Nanobody against an NAD(P)-binding domain protein: what each substitution does at the interface

The target is the NAD(P)-binding domain-containing protein from Lentilactobacillus senioris, and the binder is a nanobody. The site poses a mixed chemical problem. Target R149 puts a positive charge on a helix, among the polar side chains of Q142, Q145 and Q152. Close by lies a greasier area formed by I146, L124, W128, Y157 and M162, and acidic residues such as E24, D153 and E160 are scattered around it. A binder has to answer the charge, cover the greasy area and avoid burying polar groups without partners.

All structures here, and every gain, loss or neutral result, are computed estimates, not measurements.

Residue numbers run sequentially along each chain as shown, not by an antibody numbering scheme.

Target sequence: MTKLLIIGAKGSLQQAVAANVLAELEAEITLFDQNLNLEDVTNEMREKVVTGEISDEPLLASAMREQDIVFLAVNGNNQAVETIINQMKQAKVERLILVLPREISNEVAINDTVENSGLNYTILRPDWLPLDVASPEEVRHQIAQIATRIVQDPQNYQTESMEIN

Starting binder sequence: QVQLVESGGGLVQAGGTLKLSCAASGSLSSFFEIAWYRQAPGKQRELVASIFLNRFIGYADSVKGRFTISKDNAENTLYLRMNSLKPEDTAVYYCKADKSVRRSGDVYWGQGTQVTVSS

The two are predicted to dock like this:
Amino acid sequence: MTKLLIIGAKGSLQQAVAANVLAELEAEITLFDQNLNLEDVTNEMREKVVTGEISDEPLLASAMREQDIVFLAVNGNNQAVETIINQMKQAKVERLILVLPREISNEVAINDTVENSGLNYTILRPDWLPLDVASPEEVRHQIAQIATRIVQDPQNYQTESMEIN
Amino acid sequence: QVQLVESGGGLVQAGGTLKLSCAASGSLSSFFEIAWYRQAPGKQRELVASIFLNRFIGYADSVKGRFTISKDNAENTLYLRMNSLKPEDTAVYYCKADKSVRRSGDVYWGQGTQVTVSS
């Protein structure tokens, strides 16, 4: 059973990904964010909650253990991306699904950080900010469908960038 | 049952251009993913370019900026325009169509077309 870590799991995009993965695949999900509650969990048998901050490196390291794939939607904080990548490497989690909006701050720096990481990454590039944007629900669902395919077939789509308009 | 037939491969010098076609016996617009893959001698088959949900286009980093995937829904044909070809692009190129988010059941492959790029 594939194990997926979703960082920033309070976000609407991350919730859509979790919901679609649980609906379509036999996967176990670890939700990582601040202030997670029961409304963030749709399947108590296959979802695990880790409440904390990315800056709590021992906690993040614990959340990384035995994960197959990390899902991360960035908000312009390259230091957070670097911290997550370093924890992935230490835990030997090689597969990264990254959502990198085209016009956020530090987009180029974050792109370079990920492309030079040595991880098996896939970068999804929506034409607007996915984390806090009131984008149509259909765009979030479409990203969730693509992420679900990558979770299902993680040996595919490696070192690929996808434009999502 | 959908059949996929690739064409347009051949021998080309480095820096050259080729356009591959994949003719489908059914509608391409109904697939979750339609894609080009390639397999070089002694290597695993790898994704080159994809169209998800009839609109979202992805490229492997190795071909981004040089290759263009497109389709013609009226002709049920998928295309790959390959510019600035390198010897490293030498491979058998395959067309894939996949009807569902889950990979099982409705995945179709063509038989492939050879692309050879000489120095």

In the starting model, binder E33 (CDR1) and D98 (CDR3) both form salt bridges with target R149. Binder F52 and F56 (CDR2) cover the greasy area. This design is the first current lead.

Round 1. The substitutions are R103S and V107A, both in CDR3. Assuming the binder acquires them, the complex with the target is predicted to be more stable than the current lead, and both are carried forward. R103 barely meets target Q152, whereas S103 makes a hydrogen bond to Q152 through its backbone. Residue 107 has no steady target contact before or after. The new bond may help, but the two changes are not separated. F32 and L53 also gain packing on target I146.

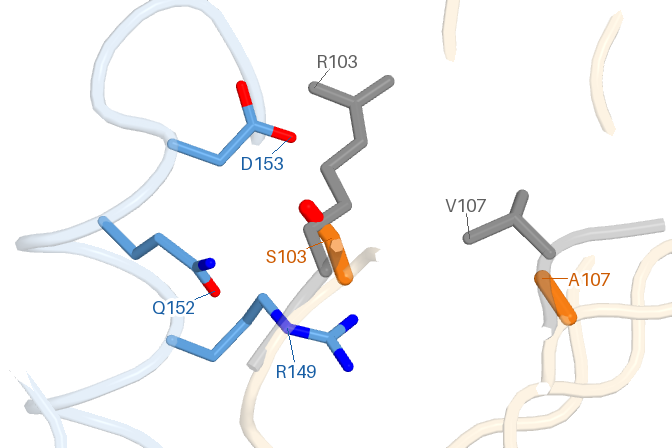
Close-up of R103S and V107A near target R149, Q152 and D153, with old side chains in gray, new ones in orange and target residues in blue. The close-ups each come from a single predicted structure, whose polar contacts are dashed; the text counts only contacts that most of the models share.

Round 2. F52I and L53F change two neighbors in CDR2. Annotation for the pair: probably a neutral change, so the current lead stays. I52 keeps the packing that F52 has on target I146, Y157 and M162, while F53 adds Q145 to the contacts L53 has with Q142 and I146. Elsewhere, R55 gains a salt bridge with target E138, but F32 loses its packing on Q145 and I146. Gains and losses plausibly cancel.

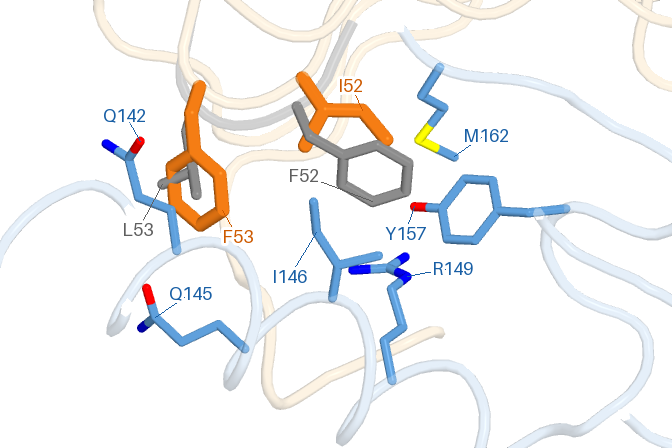
Close-up of F52I and L53F with target Q142, Q145, I146, R149, Y157 and M162.

Round 3. Here F52I is made alone. With it, the modelled complex seems far more loosely bound than the current lead, and the substitution is dropped. F52 packs on target I146, Y157 and M162; for I52 the model finds no placement it trusts, so its contacts are unknown. They cannot explain the loss, and isoleucine is not ruled out in itself, since it holds level beside F53 in the previous round.

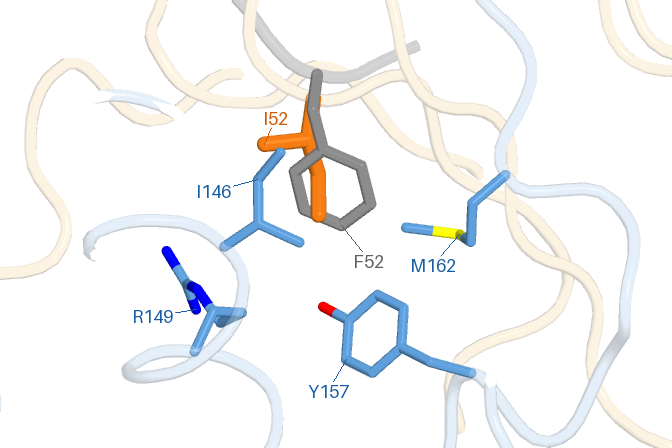
Close-up of F52I with target I146, R149, Y157 and M162.

Round 4. F52I returns, now with G58S, also in CDR2. Introduced into the binder together, they give a predicted affinity that is improved, and both join the current lead. I52 now packs on target Y157 only. G58 has just marginal contact with E160, S161 and M162, whereas S58 packs on Y157. Because F52I alone fares far worse on this same background, S58 appears to make the difference, perhaps by giving Y157 a side chain to rest against where glycine has none. G58S without F52I remains untested.

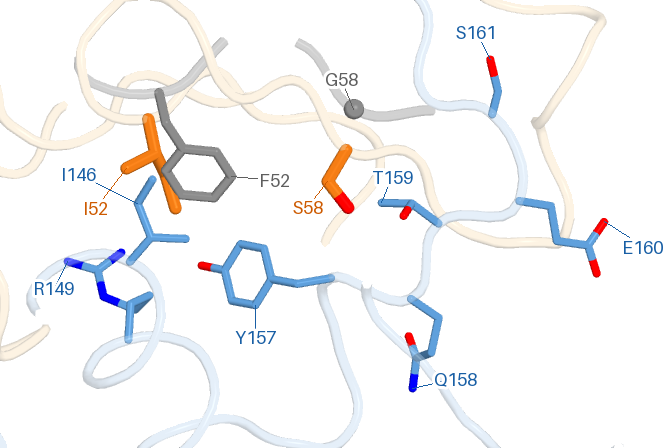
Close-up of F52I and G58S with target I146, R149, Y157, Q158, T159, E160 and S161.

Round 5. D98G removes a side chain from CDR3. By the model's reckoning, this variant is a far weaker binder than the current lead, so D98 stays. The aspartate forms a salt bridge with target R149. Glycine carries no charge to replace it, which probably accounts for much of the loss, although the model offers no reliable position for the variant.

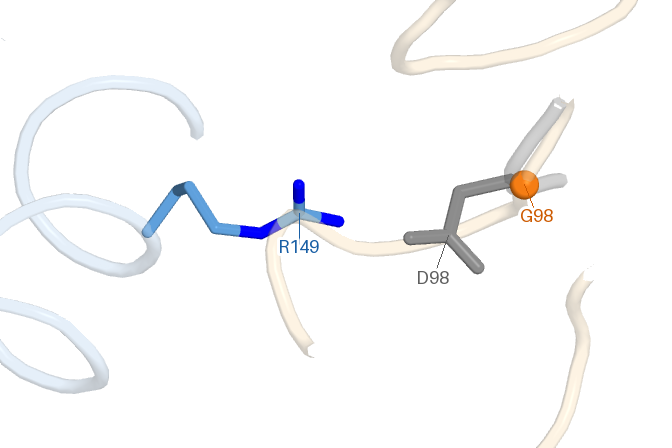
Close-up of D98G beside target R149, with the variant laid onto the earlier design's pose.

Round 6. F32P in CDR1 is paired with I52F, which restores the original CDR2 phenylalanine. If you make both in this binder, predicted binding to the target goes down sharply, and neither is kept. F32 packs on target Q145 and R149, and I52 on Y157. No dependable pose emerges for the pair. Proline lacks the aromatic ring of F32, a likely handicap, but the result cannot be assigned to either change.

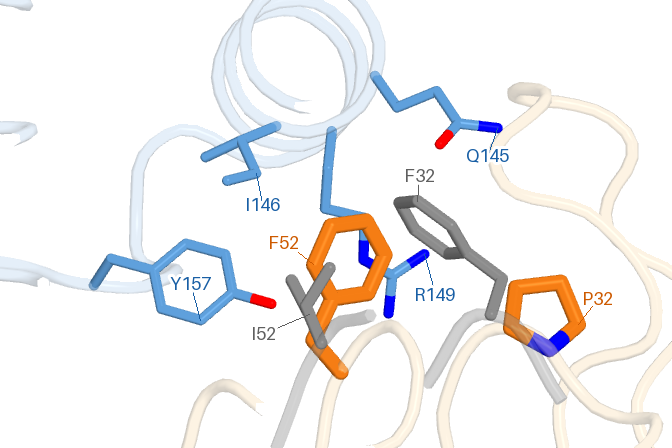
Close-up of F32P and I52F with target Q145, I146, R149 and Y157.

Round 7. R55P in CDR2 comes with S103R, which puts back the starting arginine in CDR3. Assuming the binder acquires both, the complex is predicted to be far less stable, and the current lead stands. R55 hydrogen-bonds to the backbone of target W128 and packs on that residue; S103 offers its backbone to Q152. The modelled position of the variant is too uncertain to read. Proline cannot replace the arginine side chain's hydrogen bond, a plausible part of the cost, but the pair leaves the blame shared.

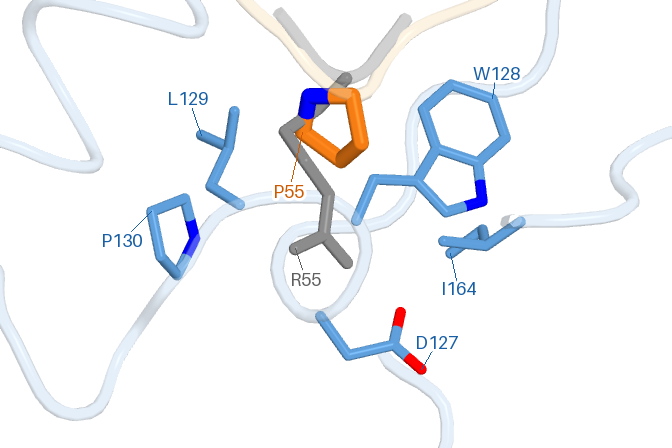
Close-up of R55P with target D127, W128, L129, P130 and I164, with the variant laid onto the earlier design's pose.

Round 8. V101Q and R102N sit side by side in CDR3. Annotation for the pair: probably a worse binder than the current lead, so neither is adopted. Yet the contacts look well preserved. Q101 still packs on target Q145 and T148, keeps its backbone hydrogen bond to R149, and adds packing on E24 and a hydrogen bond to N20. N102, like R102, hydrogen-bonds to the backbone of E24. The one listed loss is E33's packing on R149. These contacts do not explain the drop.

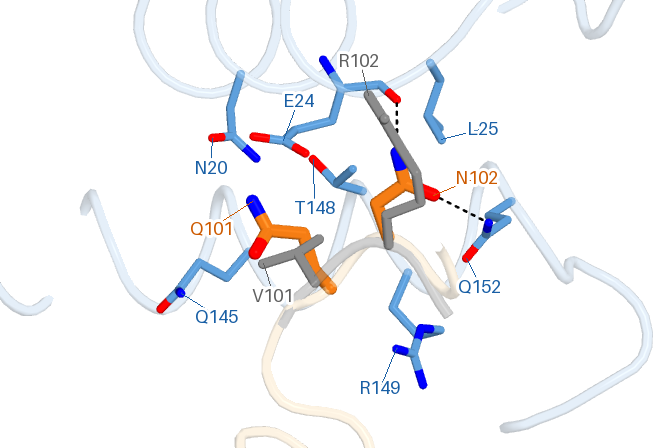
Close-up of V101Q and R102N with target N20, E24, L25, Q145, T148, R149 and Q152.

Round 9. E33V in CDR1 is combined with R102Y in CDR3. With both, the modelled complex seems far more loosely bound, and the current lead is unchanged. E33 forms a salt bridge with target R149 and a hydrogen bond to Y157, while R102 bonds to the backbone of E24. The variant gets no trustworthy pose. Valine has neither charge nor hydrogen-bonding groups, so losing E33's partners is a likely factor, though R102Y may contribute as well.

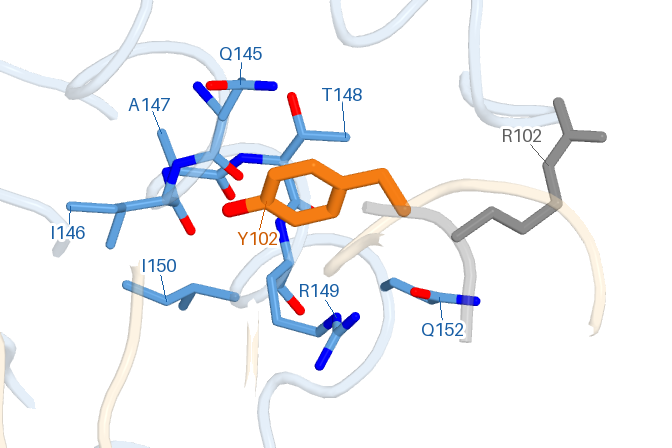
Close-up of R102Y with target Q145, I146, A147, T148, R149, I150 and Q152, with the variant laid onto the earlier design's pose.

Round 10. S50G and F56K both fall in CDR2. Introduced into the binder, they give a predicted affinity that is severely compromised, and neither is carried forward. S50 has only slight contact with target Y157, but F56 is surrounded by T122, L124, W128, I146 and Y157. Lysine would bring a positive charge into this largely greasy setting, a probable reason for the loss. The pair is never split, however, and its contacts cannot be modelled with confidence.

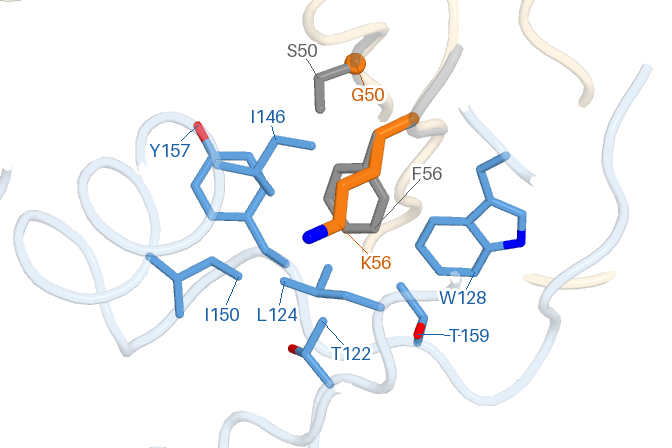
Close-up of S50G and F56K with target T122, L124, W128, I146, I150, Y157 and T159, with the variant laid onto the earlier design's pose.

Round 11. F32L tests CDR1 on its own. By the model's reckoning, it is a far weaker binder than the current lead, and F32 remains. The phenylalanine packs on target Q145 and R149; where leucine would settle is unclear. Since leucine is also greasy, the aromatic ring itself seems to matter here, which agrees with the poor showing of the pair containing F32P.

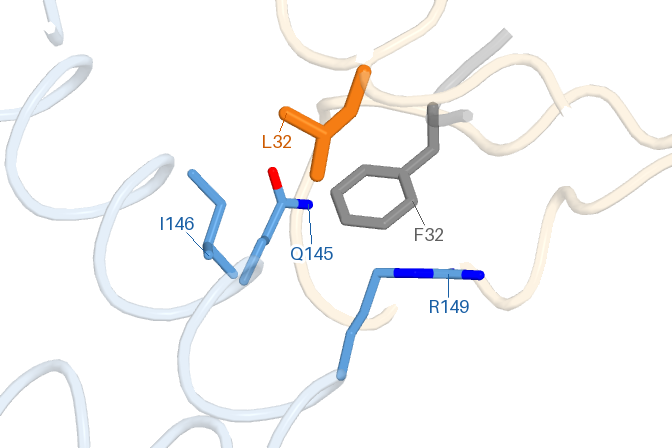
Close-up of F32L with target Q145, I146 and R149.

Round 12. R102L changes one CDR3 residue. If you make it in this binder, predicted binding to the target falls a long way, so the current lead keeps its arginine. R102's side chain hydrogen-bonds to the backbone of target E24. Leucine cannot form such a bond, which likely explains at least part of the drop, though no firm pose is available to show what replaces it.

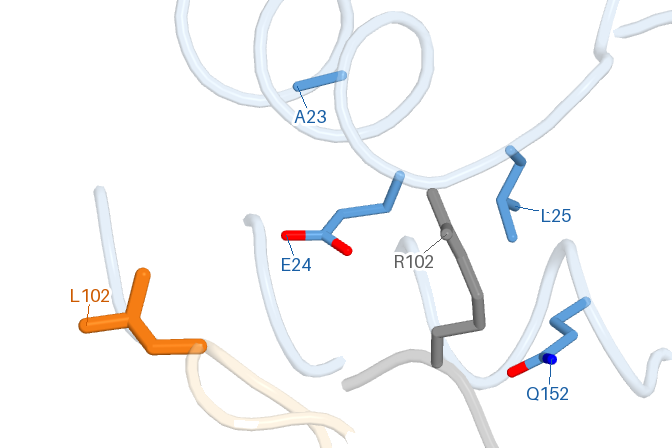
Close-up of R102L with target A23, E24, L25 and Q152, with the variant laid onto the earlier design's pose.

Round 13. R55V isolates a CDR2 position seen earlier only in a pair. Assuming the binder acquires it, the complex is predicted to be far less stable, and R55 stays. That arginine hydrogen-bonds to the backbone of target W128 and packs on the same residue. Valine is shorter and has no polar group to make the bond, a reasonable explanation, although the model cannot place the variant securely.

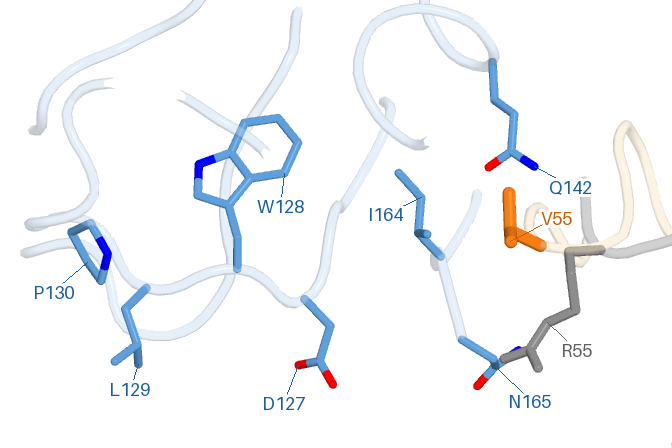
Close-up of R55V with target D127, W128, L129, P130, Q142, I164 and N165.

Round 14. I52E swaps a greasy CDR2 side chain for an acidic one. Annotation for this variant: probably a much worse binder, and the current lead holds. I52 packs on target Y157. Glutamate would set a negative charge where the lead has a greasy contact, which is the likely trouble; its actual contacts are unresolved.

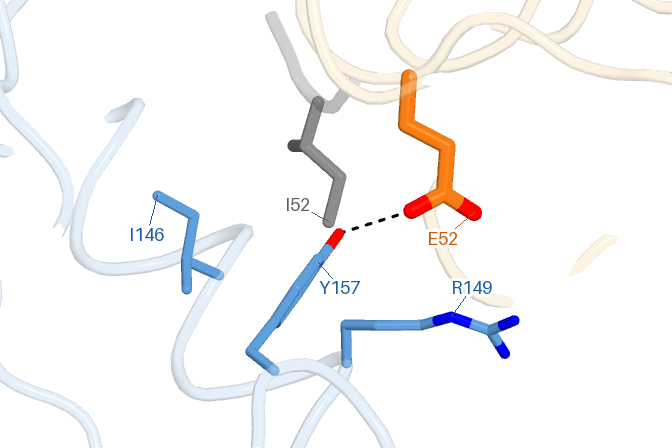
Close-up of I52E with target I146, R149 and Y157.

Round 15. L53P in CDR2 accompanies D98S in CDR3. With both, the modelled complex seems far more loosely bound, and neither enters the current lead. L53 packs on target Q142 and I146, and D98 forms its salt bridge with R149. Serine is polar but uncharged, so it cannot restore that bridge, in keeping with the loss seen for D98G. How much L53P adds is unknown, and the pose is not reliable enough to say.

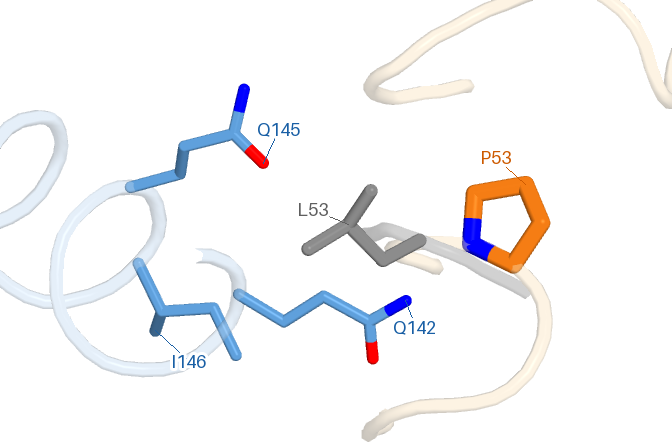
Close-up of L53P with target Q142, Q145 and I146, with the variant laid onto the earlier design's pose.

Round 16. S103H revisits the CDR3 position changed in the first round. Introduced into the binder, it gives a predicted affinity that is improved, and H103 becomes part of the current lead. The backbone hydrogen bond to target Q152 is kept. Beyond it, H103 packs on R149, Q152 and D153 and hydrogen-bonds to D153. Histidine's larger, polar ring probably offers more contact than serine can. I57 also gains packing on M162, while E33 loses its packing on R149 but not its salt bridge.

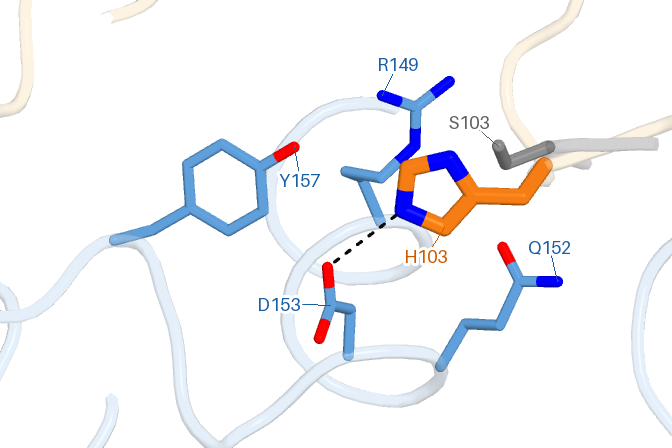
Close-up of S103H with target R149, Q152, D153 and Y157.

Round 17. E33D keeps the negative charge in CDR1 but shortens the side chain. By the model's reckoning, it is a far weaker binder than the current lead, so E33 is retained. The glutamate has a salt bridge with target R149 and a hydrogen bond to Y157. Aspartate may be too short to serve both partners, though the variant has no confident placement to confirm this.

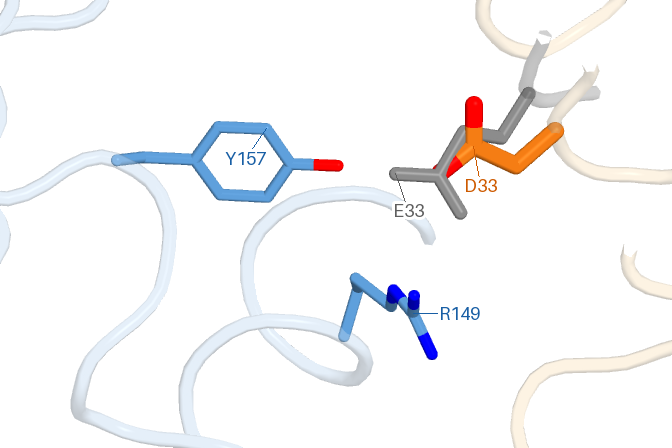
Close-up of E33D with target R149 and Y157.

The overall best is therefore the lead from round 16, carrying F52I, G58S, R103H and V107A relative to the start. It is predicted to be far better than the starting design, with moderate confidence in its modelled interface.

Final binder sequence: QVQLVESGGGLVQAGGTLKLSCAASGSLSSFFEIAWYRQAPGKQRELVASIILNRFISYADSVKGRFTISKDNAENTLYLRMNSLKPEDTAVYYCKADKSVRHSGDAYWGQGTQVTVSS

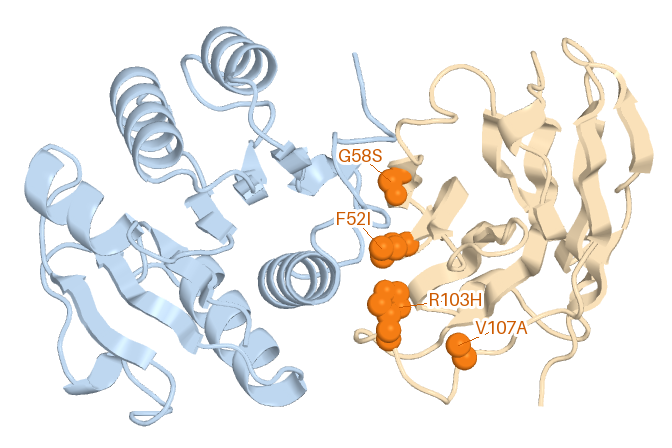
The whole final complex, with the target in pale blue, the binder in pale orange and the side chains that differ from the start as orange spheres.

What this target wants from a binder

The predictions favor negative charge facing target R149, supplied by E33 and D98. Position 33 appears to need glutamate's length as well as its charge, since aspartate fares far worse. At position 98, glycine fails alone and serine fails in a pair, so an acidic residue is the safe choice.

Position 32 favors an aromatic ring against Q145 and R149. Position 56 fills the greasy area around L124, W128, I146 and Y157, and a large greasy side chain suits it; lysine looks unwise, though it is tested only alongside S50G. Position 55 calls for arginine, which reaches the backbone of W128. Position 102 also favors arginine near E24: leucine alone is far worse, and asparagine, tested with V101Q, keeps the contact but still loses ground.

Positions 52 and 58 are best treated together. Isoleucine at 52 does well with serine at 58, poorly alone, and glutamate there should be avoided. Position 53 seems to accept leucine or phenylalanine, the latter seen only with F52I, while proline is a risk. At position 103, histidine is favored for its contacts with Q152 and D153. Position 107 touches nothing steadily, so the benefit of V107A remains unproven.